The starting design is a nanobody set against a bacterial FeoA domain protein. Its CDR2 and CDR3 loops cover a largely hydrophobic patch on the target's strands and an adjoining loop, while its framework reaches toward a helix.

Target sequence: MSLTDVQGGKRVRFVAVDGGRVLQGRLAALGLVPGAEIQVVQNEGRGPVILSVGSSRMALGRGMADKILVI

Starting nanobody: QVQLQESGGGLVQAGGSLRLSCKASGIIFRFAAFTWYRQAPGKERELVALIYSNGSTRTVDSVKGRFTISRDNVQNTVYLEMNNLKPEDTAVYYCNAIDARNFQEYWGQGTQVTVSS

In silico complex, binder last:
Amino acid sequence: MSLTDVQGGKRVRFVAVDGGRVLQGRLAALGLVPGAEIQVVQNEGRGPVILSVGSSRMALGRGMADKILVI
Amino acid sequence: QVQLQESGGGLVQAGGSLRLSCKASGIIFRFAAFTWYRQAPGKERELVALIYSNGSTRTVDSVKGRFTISRDNVQNTVYLEMNNLKPEDTAVYYCNAIDARNFQEYWGQGTQVTVSS
Repeated sequence: MSLTDVQGGKRVRFVAVDGGRVLQGRLAALGLVPGAEIQVVQNEGRGPVILSVGSSRMALGRGMADKILVI
Repeated sequence: QVQLQESGGGLVQAGGSLRLSCKASGIIFRFAAFTWYRQAPGKERELVALIYSNGSTRTVDSVKGRFTISRDNVQNTVYLEMNNLKPEDTAVYYCNAIDARNFQEYWGQGTQVTVSS
């Protein structure tokens, strides 16, 4: 599933990104590497998906969140 | 020790088909997610398809409708069925696994696919 499918309050693990190398590198710099734990803080079905990786929070637009594949 | 062994690559004419296999050992197969990546000469490695432990899949748009990822939990094998192959599909194809028990990532050695026009 992608991050857009994850309810707020749930924890998932990063698997892969469906995107190019620039996106992959930006996500890796933020700690989104294979196996990294993601806490989905907020996902209301529209608007940005708010997530936490380690001690960092970030907001992702839904188009980008749909490219982030998790388990 | 986890090992991923790809096979099934080779030379094929445009329009042809190949099926790649990735045999996994040392991992609890039913709990792993598997990904096929490819890397063409002079290009970055790119995602091709992903299959989750529950069998759901994601296939990138450039190969959607032509490539199908599947898994056989009895044979501990992941497949990539490649149809209507084009010269731009020429690449080394790599199997990748993420083990759901420890979230470790593993890579195979790759298998060459060459599509002639």

Numbering runs sequentially along each chain rather than by an antibody scheme. In the binder's CDR2, Y52 hydrogen bonds to the target's backbone, and R58 forms salt bridges with target D18 and D66. In CDR3, I98 rests against target V15 and P34, and F103 against target R13, G35 and I71. Framework residue E44 pairs with target R21.

Every structure and outcome here is a computed prediction, with nothing measured at the bench. Each step makes one or more replacements in the incumbent, the best design so far.

## Step 1: I98→M

I98→M scores above the starting design and becomes the incumbent. Methionine keeps this CDR3 position's contacts with target V15 and P34 and extends to G35 and I71. Its flexible, unbranched chain may settle into the patch more easily than isoleucine does.

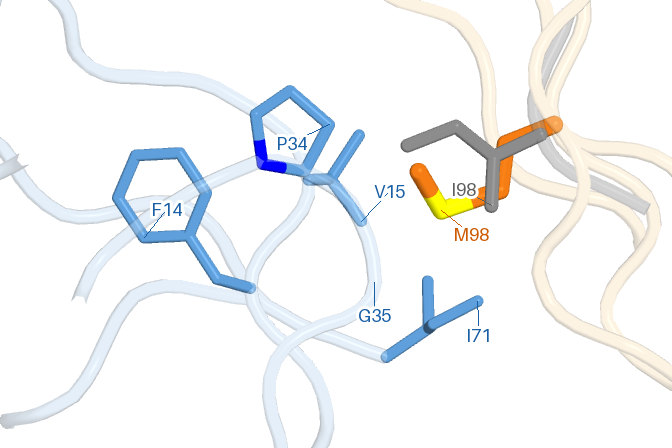
I98→M beside target V15, P34, G35 and I71, with the old side chain gray, the new one orange and target residues blue. Dashes in these pictures mark polar contacts in a single prediction; a bond that most other predictions lack is treated as absent in the text.

## Step 2: A33→G

A33→G scores far below the incumbent. The CDR1 alanine only grazes target I71, yet without it the nanobody has no reliable predicted placement. So slight a contact does not explain the drop, though glycine may loosen the loop.

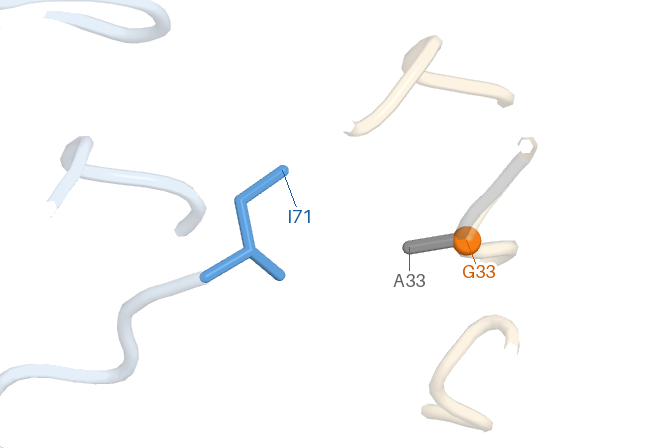
A33→G near target I71, overlaid on the incumbent's pose.

## Step 3: A100→V

With A100→V, the design scores far above the incumbent and takes its place. Alanine in CDR3 scarcely reaches target I71, whereas valine sits against it, plausibly filling a hydrophobic gap.

The framework contacts shift too: binder R45 and L47 gain backbone hydrogen bonds to target R21 and G19, and binder E44 moves its packing from target R21 to V22. CDR2 gives up some packing on target M1 and L69, so the effect reaches well beyond the replaced residue.

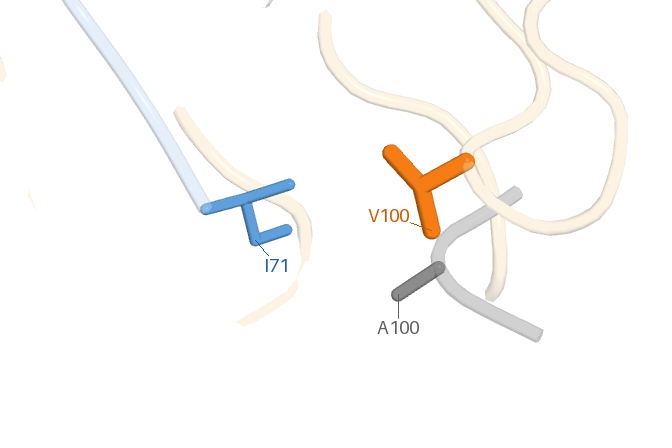
A100→V beside target I71.

## Step 4: R58→Y + F103→M

R58→Y + F103→M lands far below the incumbent, with no dependable pose. Tyrosine cannot reproduce arginine's salt bridges to target D18 and D66, and methionine removes the ring lying against target R13, P34, G35 and I71. Either loss could be responsible.

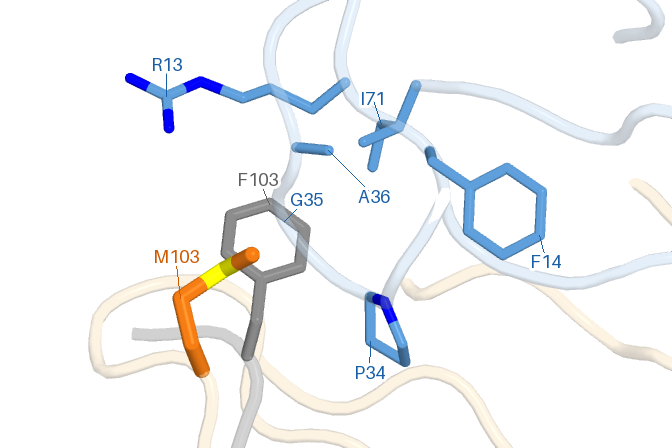
F103→M overlaid on the incumbent's pose, near target R13, P34, G35 and I71.

## Step 5: R58→L + F103→L

The pair R58→L + F103→L also scores far below the incumbent. Leucine offers no charge to target D18 and D66, and no flat face to the surface around target P34. The complex becomes too uncertain to show any new contacts.

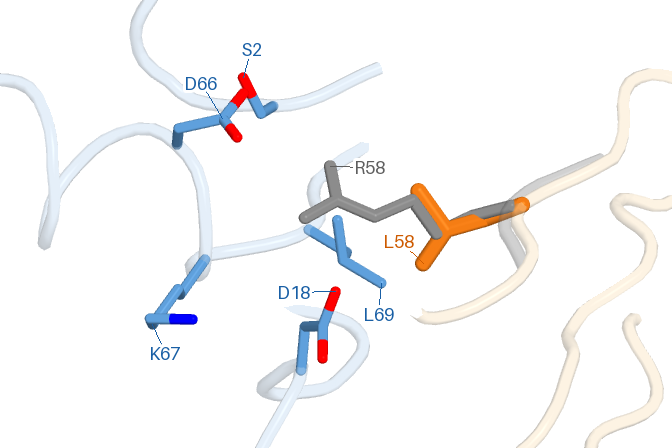
R58→L overlaid on the incumbent's pose, near target D18, D66 and L69.

## Step 6: L50→D + Y52→H

L50→D + Y52→H, both in CDR2, scores far below the incumbent and leaves the placement unresolved. Leucine lightly brushes target V15, A16 and L69, a nonpolar setting probably unfriendly to aspartate. Histidine is shorter than tyrosine and may miss its hydrogen bonds to the backbone of target M1 and V70. The two effects cannot be separated.

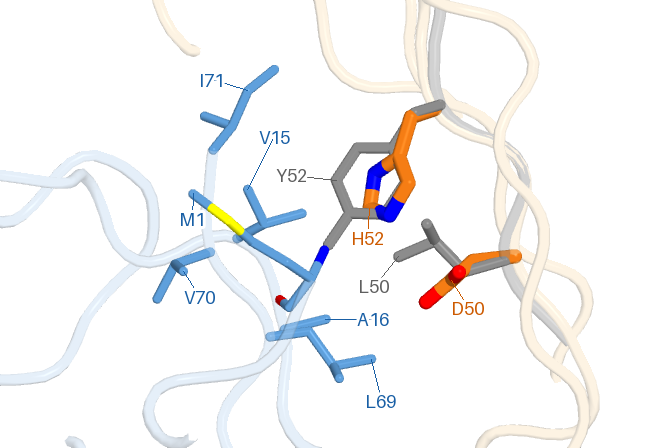
L50→D + Y52→H overlaid on the incumbent's pose, near target M1, V15, L69 and V70.

## Step 7: M98→L + E105→Q

M98→L + E105→Q scores above the incumbent, and both CDR3 replacements carry forward. Methionine by now contacts target V15 and P34, while leucine keeps only V15. Glutamine skims target P34 just as glutamate does, but without the charge. These contacts do not account for the gain, and neither replacement can claim it alone.

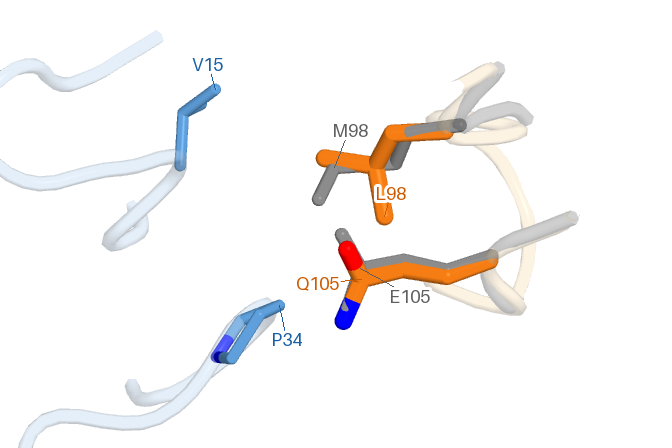
M98→L + E105→Q beside target V15 and P34.

## Step 8: F103→L

On its own, F103→L scores far below the incumbent. Phenylalanine lies against target R13, P34 and G35, and leucine yields no trustworthy pose. Hydrophobicity alone seems insufficient here, perhaps because a broad ring fits better against proline and the exposed backbone of glycine.

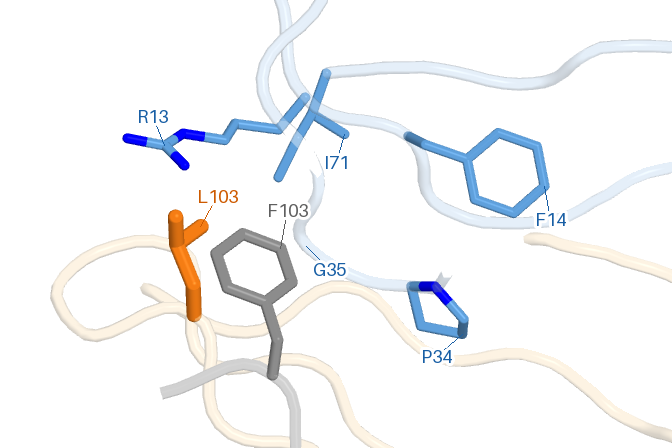
F103→L beside target R13, P34 and G35.

## Step 9: R58→K + F103→H

R58→K + F103→H falls far below the incumbent, without a settled placement. Lysine keeps the positive charge but lacks the forked group with which arginine spans target D18 and D66. Histidine offers target P34 a smaller, more polar ring. Both replacements look conservative, and either may be costly.

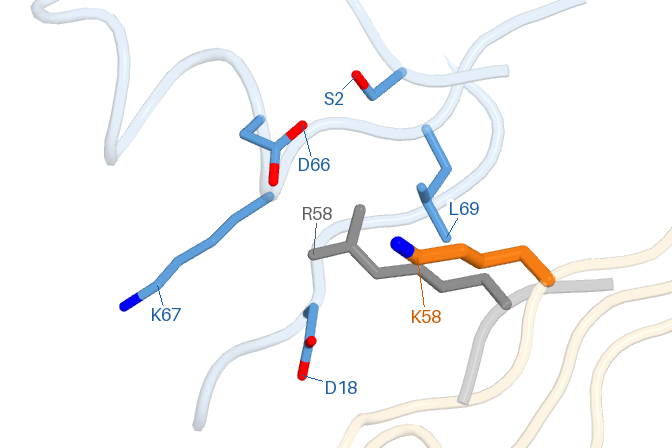
R58→K beside target D18, D66 and L69.

## Step 10: L98→F

L98→F scores far below the incumbent. The ring reaches past target V15 to P34, G35 and I71, and some packing appears elsewhere, but binder E44 loses its contacts with target G20 and V22, including a hydrogen bond.

Methionine reaches the same patch in step 1 and helps, so reach itself is unlikely to be the problem. A rigid, bulky ring may instead tilt the framework away from the helix.

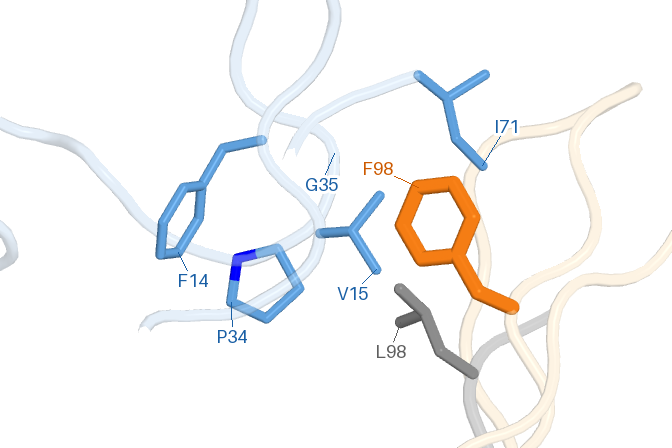
L98→F among target V15, P34, G35 and I71.

## Step 11: R58→I

The single replacement R58→I scores far below the incumbent, and no clear pose emerges. This isolates the arginine's importance. The likely cost is its salt bridges to target D18 and D66 and its hydrogen bond to the D66 backbone, none of which an isoleucine side chain can make.

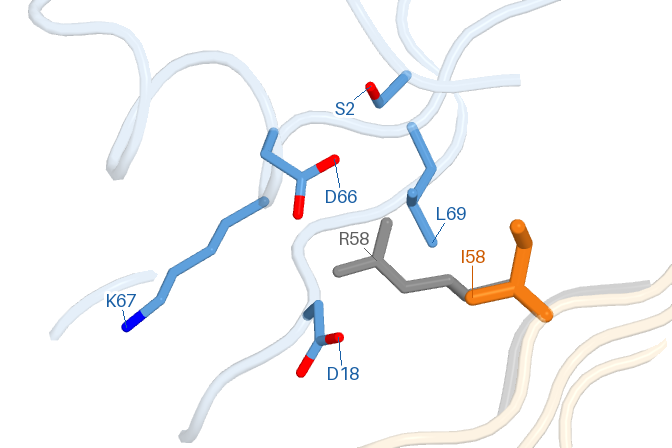
R58→I overlaid on the incumbent's pose, near target D18, D66 and L69.

## Step 12: Y52→S

Y52→S comes in far below the incumbent, with its placement in doubt. Tyrosine lies against target V15, V70 and I71 while hydrogen bonding to the backbone of M1 and V70. Serine keeps a hydroxyl but is probably too short for either job.

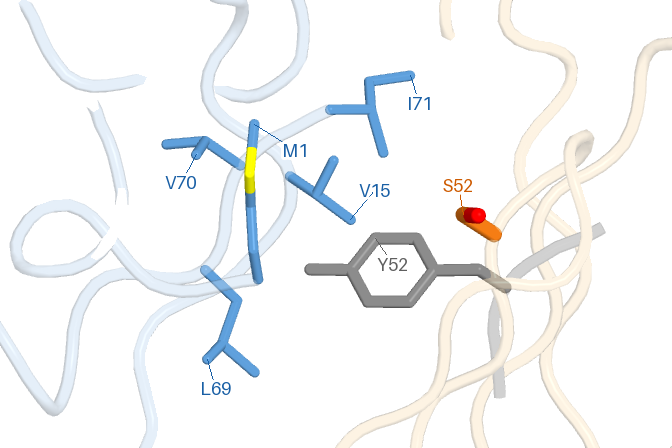
Y52→S beside target M1, V15, V70 and I71.

## Step 13: R58→K + F103→M

Together, R58→K + F103→M score far below the incumbent and give no reliable complex. Lysine may bridge target D18 and D66 poorly, or methionine may be a poor substitute for the ring on target P34 and G35. Lysine is not tested alone, so its share remains unknown.

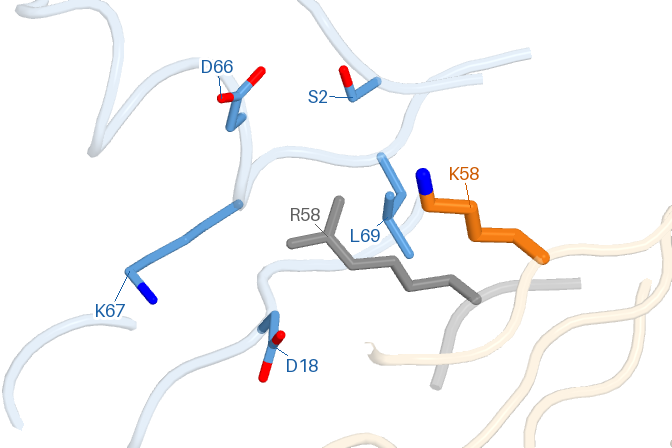
R58→K near target D18, D66, K67 and L69.

## Step 14: Y52→E + F103→L

Y52→E + F103→L scores far below the incumbent, again with an uncertain pose. Glutamate puts a charge where tyrosine covers nonpolar target V15, V70 and I71. However, F103→L causes a large drop by itself, so this step says little about glutamate.

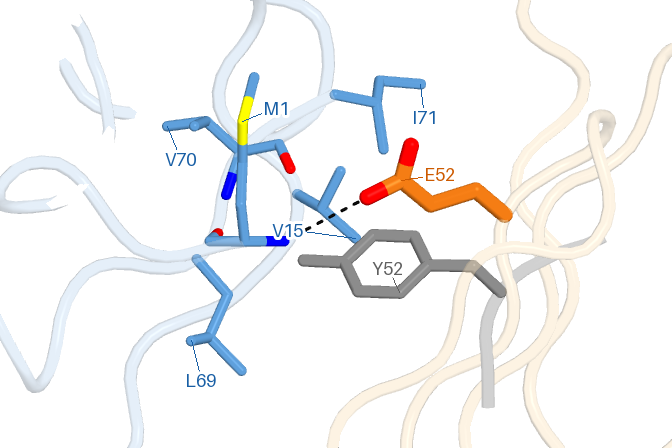
Y52→E beside target M1, V15, V70 and I71.

## Step 15: A33→L + F103→W

A33→L + F103→W scores above the incumbent, and both replacements are kept. Leucine reaches target V15 from a CDR1 position that had no steady contact. Tryptophan retains target R13, P34 and G35 and adds I71. Nearby, binder L98 picks up target P34, while binder Y52 leaves target V15. Fuller coverage of the hydrophobic patch is a plausible reason, though the credit cannot be divided.

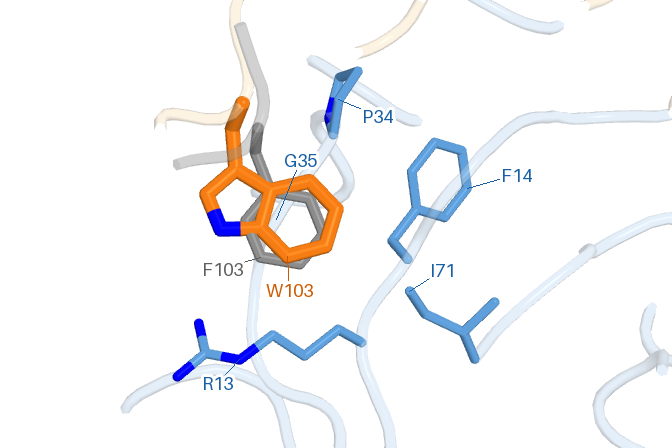
F103→W beside target R13, P34, G35 and I71.

## Step 16: W103→A

W103→A drops far below the new incumbent, leaving no convincing pose. A methyl group cannot cover target R13, P34, G35 and I71 as tryptophan does. Along with step 8, this suggests the site needs a large aromatic face.

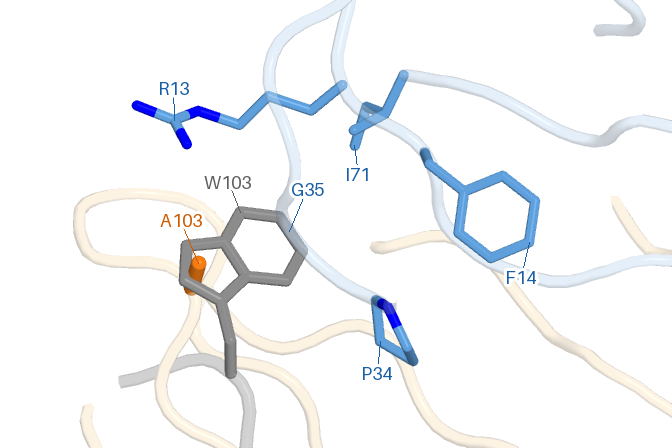
W103→A beside target R13, P34, G35 and I71.

## Step 17: Y52→W

Y52→W scores about level with the incumbent, so tyrosine stays. Tryptophan keeps the hydrogen bond to target V70 and loses the one to M1, while packing against M1, L69 and I71. Binder V100 also loses its contact with target I71. A different large ring with a hydrogen bond donor appears to be an even trade.

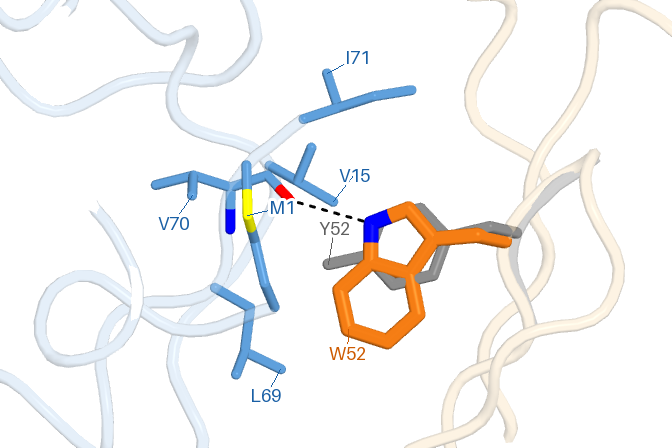
Y52→W beside target M1, L69, V70 and I71.

## Step 18: L50→A + V100→F

L50→A + V100→F scores below the incumbent and is set aside. Alanine gives up leucine's faint contacts with target V15 and A16, phenylalanine meets target I71 as valine does, and binder Y52 regains target V15. The contacts offer no clear cause, though a gap at binder position 50 or crowding at 100 is possible.

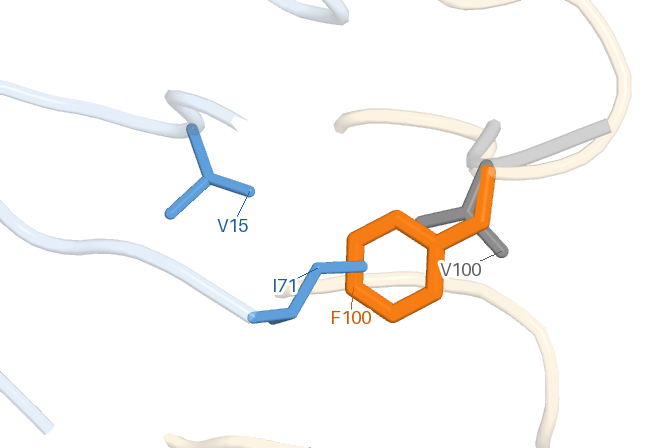
V100→F near target V15 and I71.

## Step 19: Y52→L + R58→Y

Y52→L + R58→Y scores far below the incumbent and cannot be placed with confidence. Leucine's side chain cannot hydrogen bond to target M1 or V70, and tyrosine lacks the charge to pair with target D18 and D66. CDR2 probably loses its main polar anchors together.

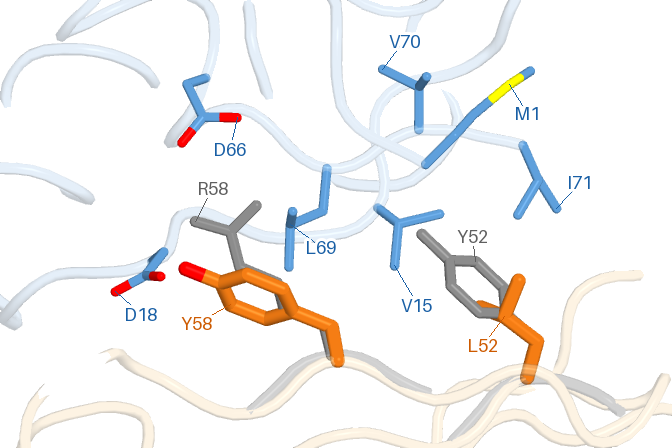
Y52→L + R58→Y overlaid on the incumbent's pose, near target M1, D18, D66 and V70.

## What this target wants

The best design is the incumbent from step 15, carrying A33→L + I98→L + A100→V + F103→W + E105→Q. It scores far above the start, and its predicted interface is confident.

Final nanobody: QVQLQESGGGLVQAGGSLRLSCKASGIIFRFALFTWYRQAPGKERELVALIYSNGSTRTVDSVKGRFTISRDNVQNTVYLEMNNLKPEDTAVYYCNALDVRNWQQYWGQGTQVTVSS

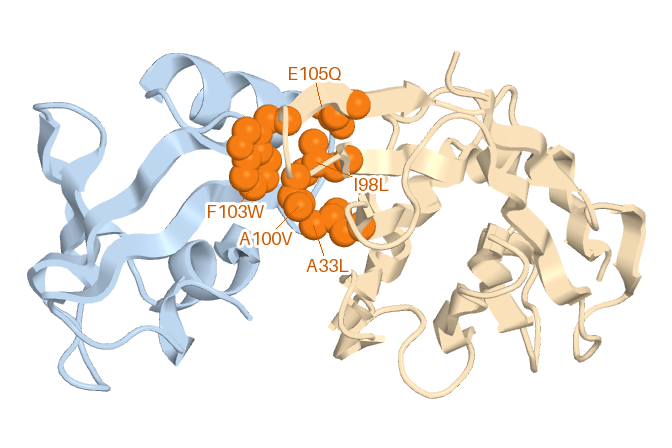
The final complex, with the target pale blue, the binder pale orange and side chains that differ from the start as orange spheres.

The predictions favor three main anchors on the binder. Position 58 wants arginine, bridging target D18 and D66. Position 52 wants a large aromatic that can donate a hydrogen bond to the backbone of target V70, with tyrosine and tryptophan about equal. Position 103 wants a broad ring, phenylalanine or tryptophan, over target R13, P34 and G35.

Around these, the predictions favor medium-sized aliphatic side chains: valine at binder position 100 against target I71, and leucines at 33 and 98 against target V15, although each leucine arrives with a second replacement. Binder framework residues E44, R45 and L47 complete the modelled interface with hydrogen bonds to the target's backbone between G19 and V22.

The predictions disfavor stripping the charge from binder position 58, removing the ring at 52 or 103, and placing glycine at 33. They also disfavor phenylalanine at 98, where touching more of the target goes with much weaker predicted binding.